The target was UPF0358 protein MW0995 from Staphylococcus aureus.

Target sequence: MAKQATMKNAALKQLTKDADEILHLIKVQLDNLTLPSCPLYEEVLDTQMFGLQKEVDFAVKLGLVDREDGKQIMLRLEKELSKLHEAFTLV

Starting nanobody, numbered sequentially: QLQLVESGGGLVQAGGSLRLSCTASGSSRYMGWFRQGPGKEREFVAVINTNTGRTYYVDSVKGRFTISRDNAKNTLYLQMNSLKSEDTAVYYCAASNGWITGDPDYWGKGTRVTVSS

A model of the two together, with the target as the first chain:
């Protein structure tokens, strides 16, 4: 019980840290919209998002992270990514 | 409201091939395929980013399945080769402007694929 709770806390903390790194990449791009758009930025962000999704899904399958917590991790990133996509559509 | 209509499902022998199609009433940033096998939860299969053309696959189908899209026809394809009995499932077309593998915005009704040994 205590060891599994410790592992669950560690898993969620690690996933949140990984998500924060991706969030940083999104926000840097949002702060620099006046730079010429880089076609590769979307590809890099998709690769990072897919990688994180696989990590989240793995943790949920093992019972280390609740399904709802995993969903919220991805939703937080999706909200910021949507802002970036809208900004580039308008440019 | 984006509508998705799948077709191309059927019965096929193991080792065979099948091509699924999904006609969409509009476009979205991500389009993909999910499947639900007997007694299993729905699982991600493949996705394409319609802006970049980049594709991603679940490991169990890499090298055997190919996702593609005809932008002019708003049609998504899944070419399934070297089919195995574990590929038996209802295949769903999905689309999303947000991140697709988590909780896609739109779903088709599904098309059944049965792989016999």
């Amino acid at each position: 019980m205590a060891k599994q709770a410790t592992m669950k806390n560690a898993a969620l903390k690690q996933l949140t840290k990984d998500a924060d790194e991706i969030l940083h990449l999104i926000k840097v791009q949002l702060d620099n919209l006046t730079l010429p758009s880089c076609p590769l930025y979307e590809e890099v962000l998709d690769t990072q998002m897919f990688g994180l999704q696989k990590e989240v899904d793995f943790a949920v399958k093992l019972g280390l992270v609740d399904r709802e917590d995993g969903k919220q991790i991805m939703l937080r990133l999706e909200k910021e990514l949507s802002k970036l996509h809208e900004a580039f559509t308008l440019v | 409201q984006l509508q998705l209509v799948e077709s191309g499902g059927g019965l096929v022998q193991a080792g065979g091939s099948l091509r699924l199609s999904c006609t969409a009433s509009g476009s979205s940033r991500y389009m993909g395929w999910f499947r639900q096998g007997p007694g299993k939860e729905r699982e991600f299969v493949a996705v394409i980013n319609t802006n970049t053309g980049r594709t991603y696959y679940v490991d169990s189908v890499k090298g055997r399945f190919t996702i593609s899209r005809d932008n002019a026809k708003n049609t998504l394809y899944l070419q399934m080769n070297s089919l195995k009995s574990e590929d038996t499932a209802v295949y769903y077309c999905a689309a999303s402007n947000g991140w697709i593998t988590g909780d896609p915005d739109y779903w088709g009704k599904g098309t059944r694929v049965t792989v016999s040994s």

Every structure and binding outcome below came from prediction rather than measurement.

## Mutant 1: N49R + T101Y

In the starting binder, Asn49 hydrogen-bonded to target Glu42 and Asp46, while Thr101 lay against target Phe50 and hydrogen-bonded to Gln53. Taken together, the swaps were predicted to disfavor binding, so the starting design remained the current lead.

Arg49 formed salt bridges with both acids, and Tyr101 reached target Asp57 but left Phe50. Binder Thr52 and Arg54 lost their packing, suggesting that the longer arginine disturbed its neighbors despite its suitable charge.

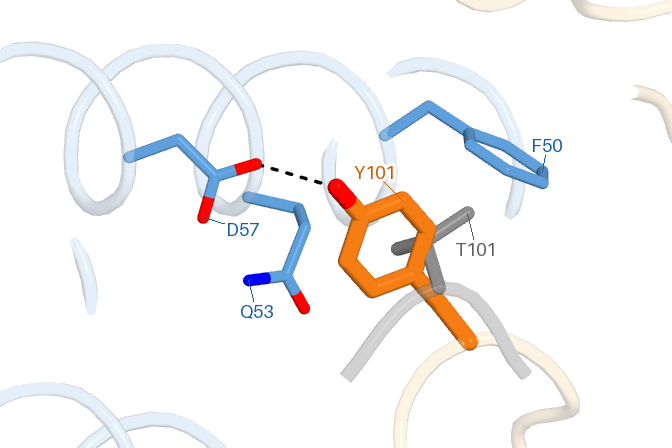
T101Y with target Phe50, Gln53 and Asp57, showing the old side chain in gray, the new in orange and target residues in blue. These views use one predicted model apiece and draw its polar contacts as dashes; the text counts only contacts that most of the models share.

## Mutant 2: D103P

Binder Asp103 only grazed target Lys71. Our calculations indicated that D103P was neutral toward complex formation, and it was not kept. The binder adopted a different pose, with Pro103 against target Phe88 and Val91, a nonpolar contact that apparently brought no net advantage.

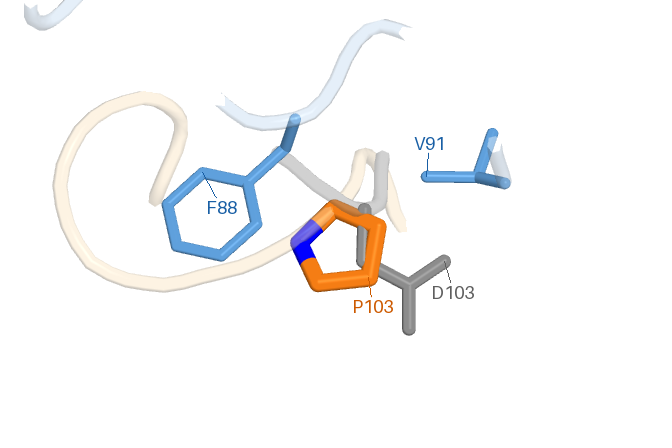
D103P with target Phe88 and Val91, the old binder superimposed on the new pose.

## Mutant 3: R29N + N49Y

Binder Arg29 formed a salt bridge with target Glu42 and a hydrogen bond to His85, while binder Asn49 bonded to target Glu42 and Asp46. These swaps yielded a far looser predicted binder and were discarded.

No reliable pose emerged. Removing a positive charge and adding a bulky ring beside the target's acids could each have contributed.

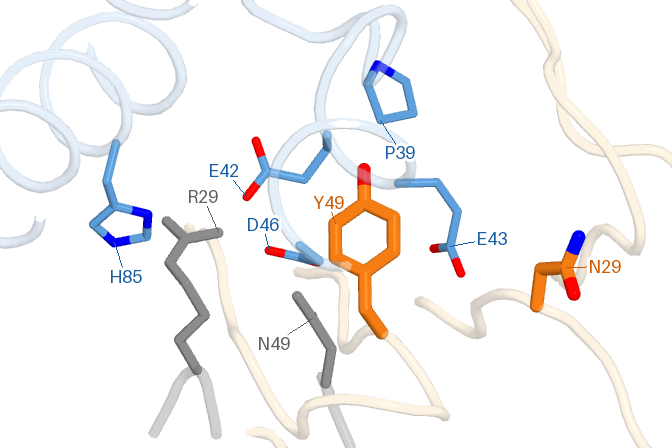
R29N + N49Y with target Pro39, Glu42, Glu43, Asp46 and His85.

## Mutant 4: G98E

Binder Gly98 made only glancing contact with target Glu78. Taken on its own, G98E appeared binding-neutral in the predictions, and the current lead stood.

Glu98 packed against target Glu78 and Ser82 and hydrogen-bonded to the serine. Repulsion between the glutamates may have offset these gains, as may binder Trp99's lost contacts with target Met49 and Gln53.

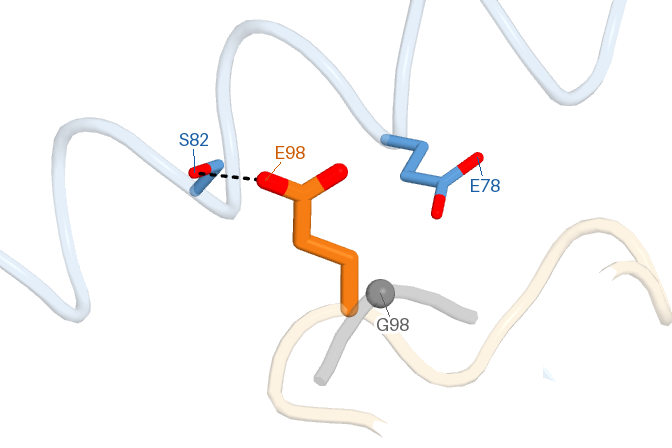
G98E with target Glu78 and Ser82.

## Mutant 5: G102S + P104A

Binder Gly102 made a backbone hydrogen bond to target Gln53, whereas binder Pro104 had no consistent partner. Our calculations indicated that the pair favored complex formation, and this mutant became the current lead.

Ser102 hydrogen-bonded to target Glu78, while binder Trp99 lost its hydrogen bonds to target Gln53 and Glu78 and its packing against Met74. Ala104 made no lasting contact. The new hydroxyl may have helped, or removing proline may have relaxed the loop; the swaps were not tested separately.

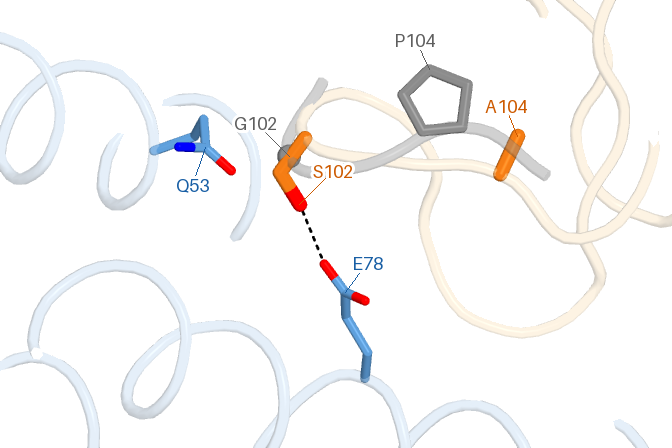
G102S + P104A with target Gln53 and Glu78.

## Mutant 6: Y30H + W99K

Binder Tyr30 hydrogen-bonded to target Asp46 and rested against His85. Binder Trp99 lay across target Asp46, Met49, Phe50 and Glu78. Applied to the current lead, the swaps yielded a far looser modelled binder and were dropped.

The complex had no dependable geometry. A flexible, charged lysine probably could not replace the broad indole ring against methionine and phenylalanine, although Y30H may have shared responsibility.

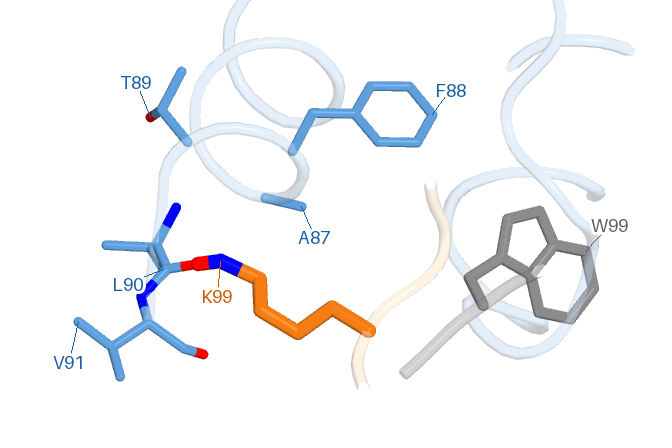
W99K with target Ala87 through Val91, the old binder superimposed on the new pose.

## Mutant 7: T101Y

In the current lead, Thr101 hydrogen-bonded to target Gln53. Taken on its own, T101Y was predicted to be binding-neutral and was not retained.

Tyr101 packed against target Phe50 and Gln53 and bonded to Asp57, but binder Tyr56 lost its hydrogen bonds to target Thr47, perhaps an even exchange. This pointed to N49R as the likelier liability in mutant 1, though the backgrounds differed.

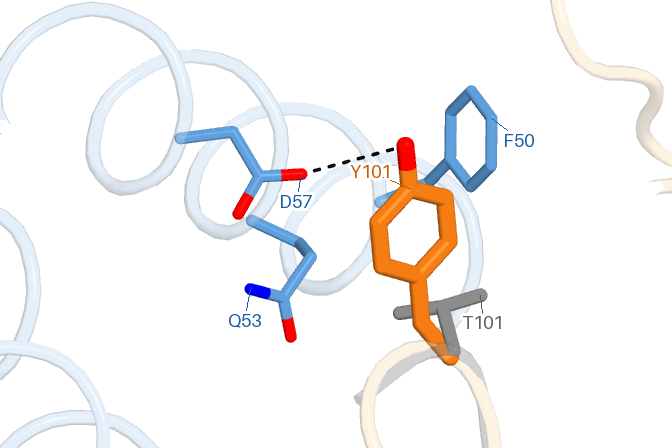
T101Y with target Phe50, Gln53 and Asp57.

## Mutant 8: R29T + Y30H

Binder Arg29 engaged target Glu42 and His85, and neighboring Tyr30 engaged target Asp46 and His85. Our calculations indicated that the pair disfavored complex formation, leaving the current lead unchanged.

His30 preserved the hydrogen bond to Asp46 but no longer packed against His85. Thr29 still touched His85 but made neither of arginine's polar interactions. The missing salt bridge was a plausible cost, though not one tested alone.

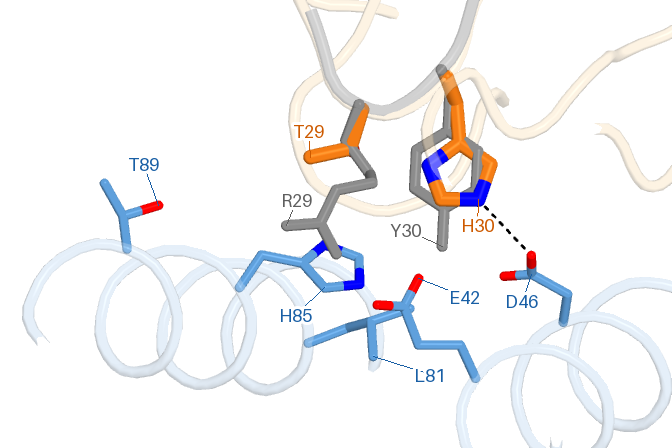
R29T + Y30H with target Glu42, Asp46, Leu81, His85 and Thr89.

## Mutant 9: N97H + W99I

Binder Asn97 brushed target Ser82, His85 and Glu86, while binder Trp99 covered the target patch around Met49 and Phe50. The swaps yielded a binder predicted to be much looser and were set aside.

The binder could not be placed with confidence. If position 99 was responsible, hydrophobicity alone was insufficient, perhaps because isoleucine lacks tryptophan's reach and flat face.

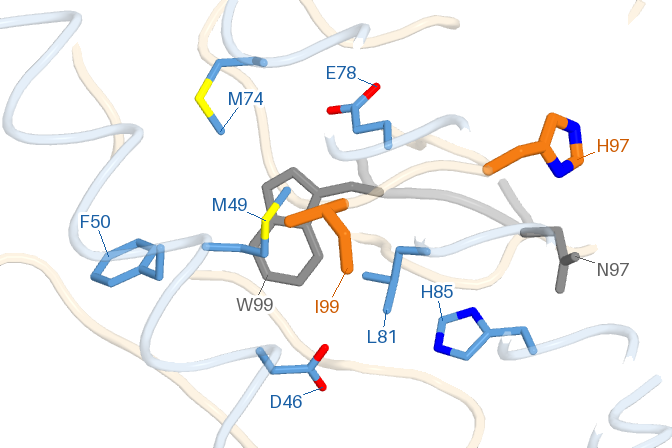
N97H + W99I with target residues including Asp46, Met49, Phe50, Glu78 and His85.

## Mutant 10: Y30R + N97S

Binder Tyr30 contacted target Asp46 and His85, and binder Asn97 skimmed the target helix bearing His85. Taken together, the swaps were computed to disfavor binding strongly, and neither was kept.

No trustworthy pose was available to explain the loss. Arginine might seem a natural partner for Asp46, but its charge may have been no substitute for the ring's packing.

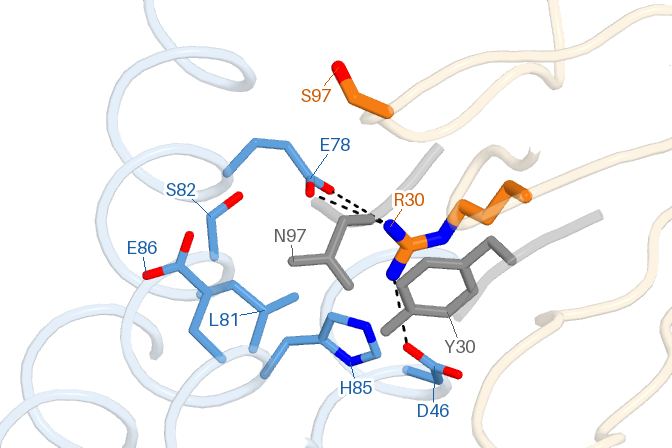
Y30R + N97S with target residues including Asp46, Ser82, His85 and Glu86.

## Mutant 11: R29S + W99N

Binder Arg29 paired with target Glu42, and binder Trp99 spanned target Asp46, Met49, Phe50 and Glu78. Our calculations indicated that the swaps greatly disfavored complex formation, so the current lead stayed.

The pose was again uncertain. Two short polar side chains presumably sacrificed both a salt bridge and a broad packing surface.

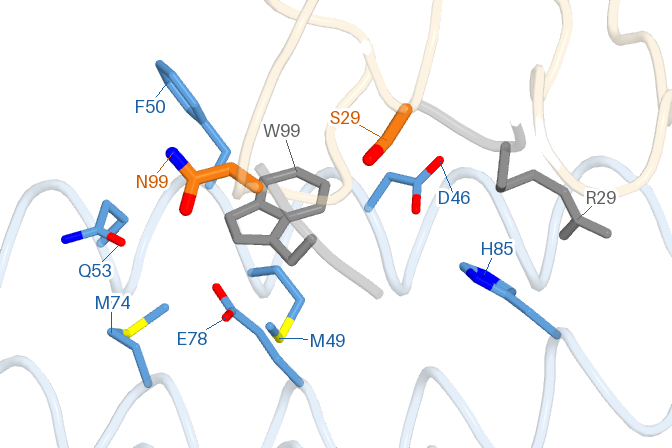
R29S + W99N with target residues including Asp46, Met49, Phe50, Glu78 and His85.

## Mutant 12: S102W

Binder Ser102 hydrogen-bonded to target Glu78. S102W yielded a binder predicted to be about equivalent to the current lead and was not adopted.

Trp102 hydrogen-bonded to target Gln53 and Asp57 and nestled against Val56, Arg67, Lys71 and Met74. It gave up the Glu78 bond, but the contacts did not clearly explain why so much packing brought no gain.

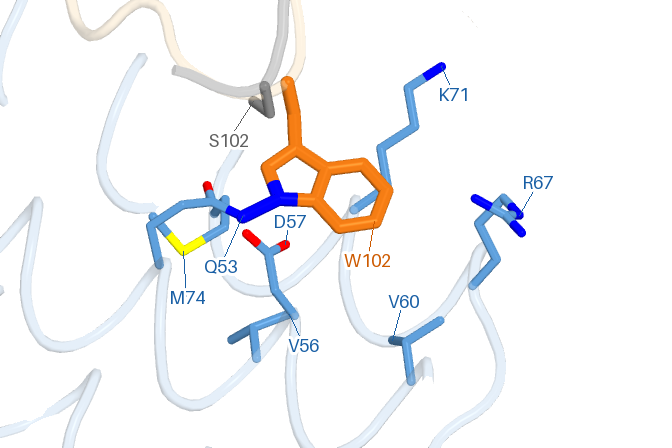
S102W with target Gln53, Val56, Asp57, Val60, Arg67, Lys71 and Met74.

## Mutant 13: T52S + Y56K

Binder Thr52 rested against target Glu42 and Glu43. Binder Tyr56 lay along target Asp46, Thr47 and Phe50, hydrogen-bonding to Thr47. Taken together, the swaps were predicted to favor binding, and both joined the current lead.

Lys56 added a salt bridge to target Glu43 while keeping a hydrogen bond to Thr47 and packing against Asp46 and Phe50. Its hydrocarbon stem probably stood in for the ring while its charged tip complemented the acidic surface. Ser52 scarcely reached Glu42.

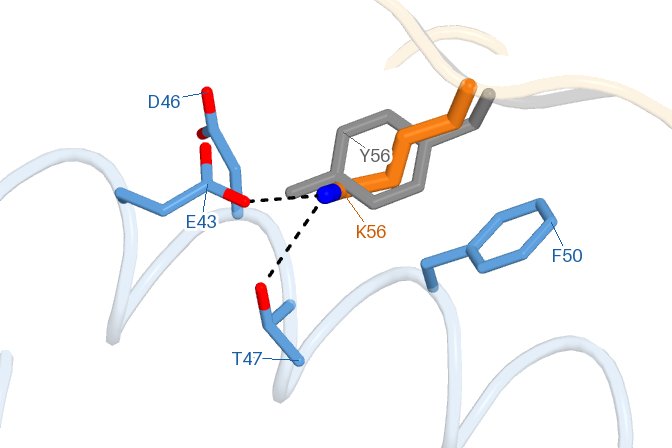
Y56K with target Glu43, Asp46, Thr47 and Phe50.

## Mutant 14: S52T

This swap returned binder Ser52, in marginal contact with target Glu42, to threonine. Our calculations indicated that S52T slightly favored complex formation, and it was carried forward.

Thr52 packed against target Pro39 and Glu42, presumably helped by its extra methyl group. The reversion also isolated Y56K as the source of the preceding gain.

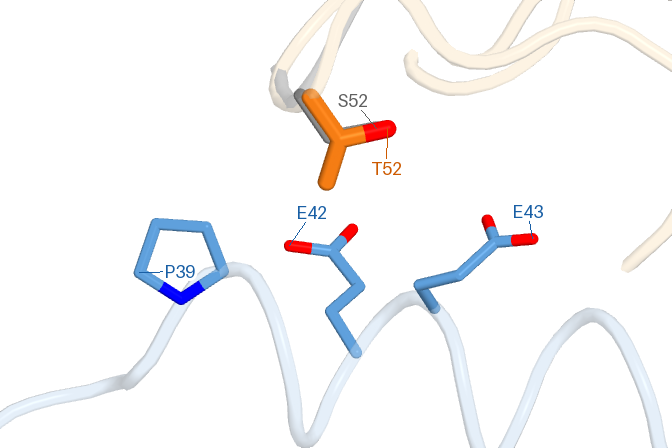
S52T with target Pro39, Glu42 and Glu43.

## Mutant 15: R29Y + T52W

Binder Arg29 linked target Glu42 and His85, while binder Thr52 sat against target Pro39 and Glu42. Applied to the current lead, the swaps yielded a far looser predicted binder and were rejected.

No convincing arrangement of the complex was found. Tyrosine could not supply the salt bridge, and tryptophan may have been too large for threonine's site.

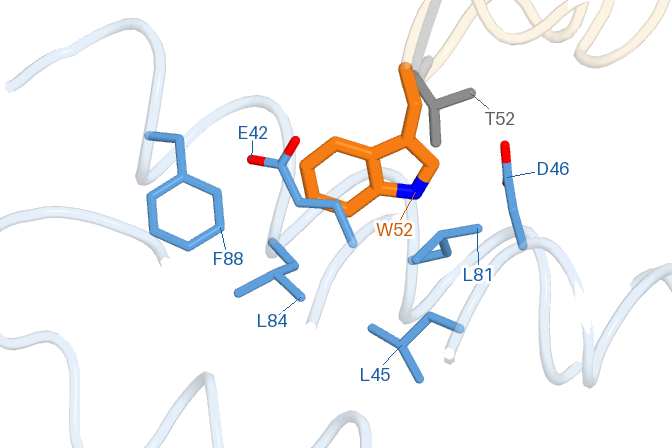
T52W with target Glu42, Leu45, Asp46, Leu81, Leu84 and Phe88, the old binder superimposed on the new pose.

## The resulting design

The best design was mutant 14, which carried Y56K + G102S + P104A. Its predicted binding was far better than that of the starting nanobody, with moderate confidence in the modelled interface.

Final sequence: QLQLVESGGGLVQAGGSLRLSCTASGSSRYMGWFRQGPGKEREFVAVINTNTGRTKYVDSVKGRFTISRDNAKNTLYLQMNSLKSEDTAVYYCAASNGWITSDADYWGKGTRVTVSS

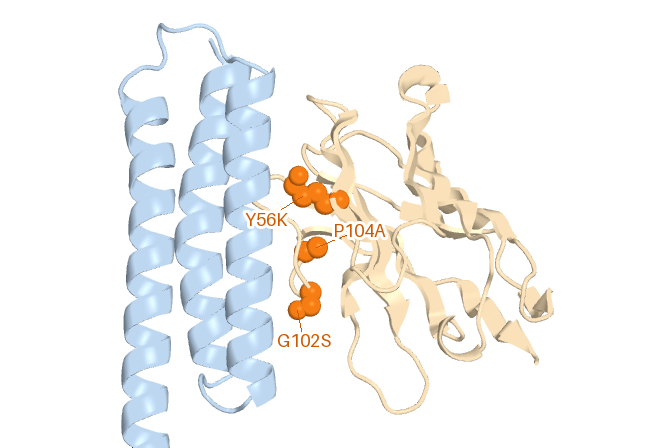
The final complex, with the target pale blue, the binder pale orange and the side chains of Y56K + G102S + P104A as orange spheres.

## What the target wants

The predictions favored positive charges and hydrogen-bond donors facing the target's acidic helical patch of Glu42, Glu43 and Asp46. The binder supplied these through Arg29, Tyr30, Asn49 and Lys56, with a compact threonine alongside at 52. They also favored aromatic cover for target Phe50, provided by binder Phe44 and Trp99, the latter reaching target Met49 as well. Ser102 and Ala104 were favored as a pair, although the serine's bond to target Glu78 was absent from the final model. Binder Glu41, Asp59 and Asp103 formed salt bridges with target Arg67, Lys54 and Lys71, respectively.

The predictions disfavored every mutant that replaced binder Arg29, Tyr30, Asn49 or Trp99, so these appeared best left alone, although each was changed only alongside another swap. Larger side chains at binder positions 98, 101 and 102 added contacts without improving predicted binding.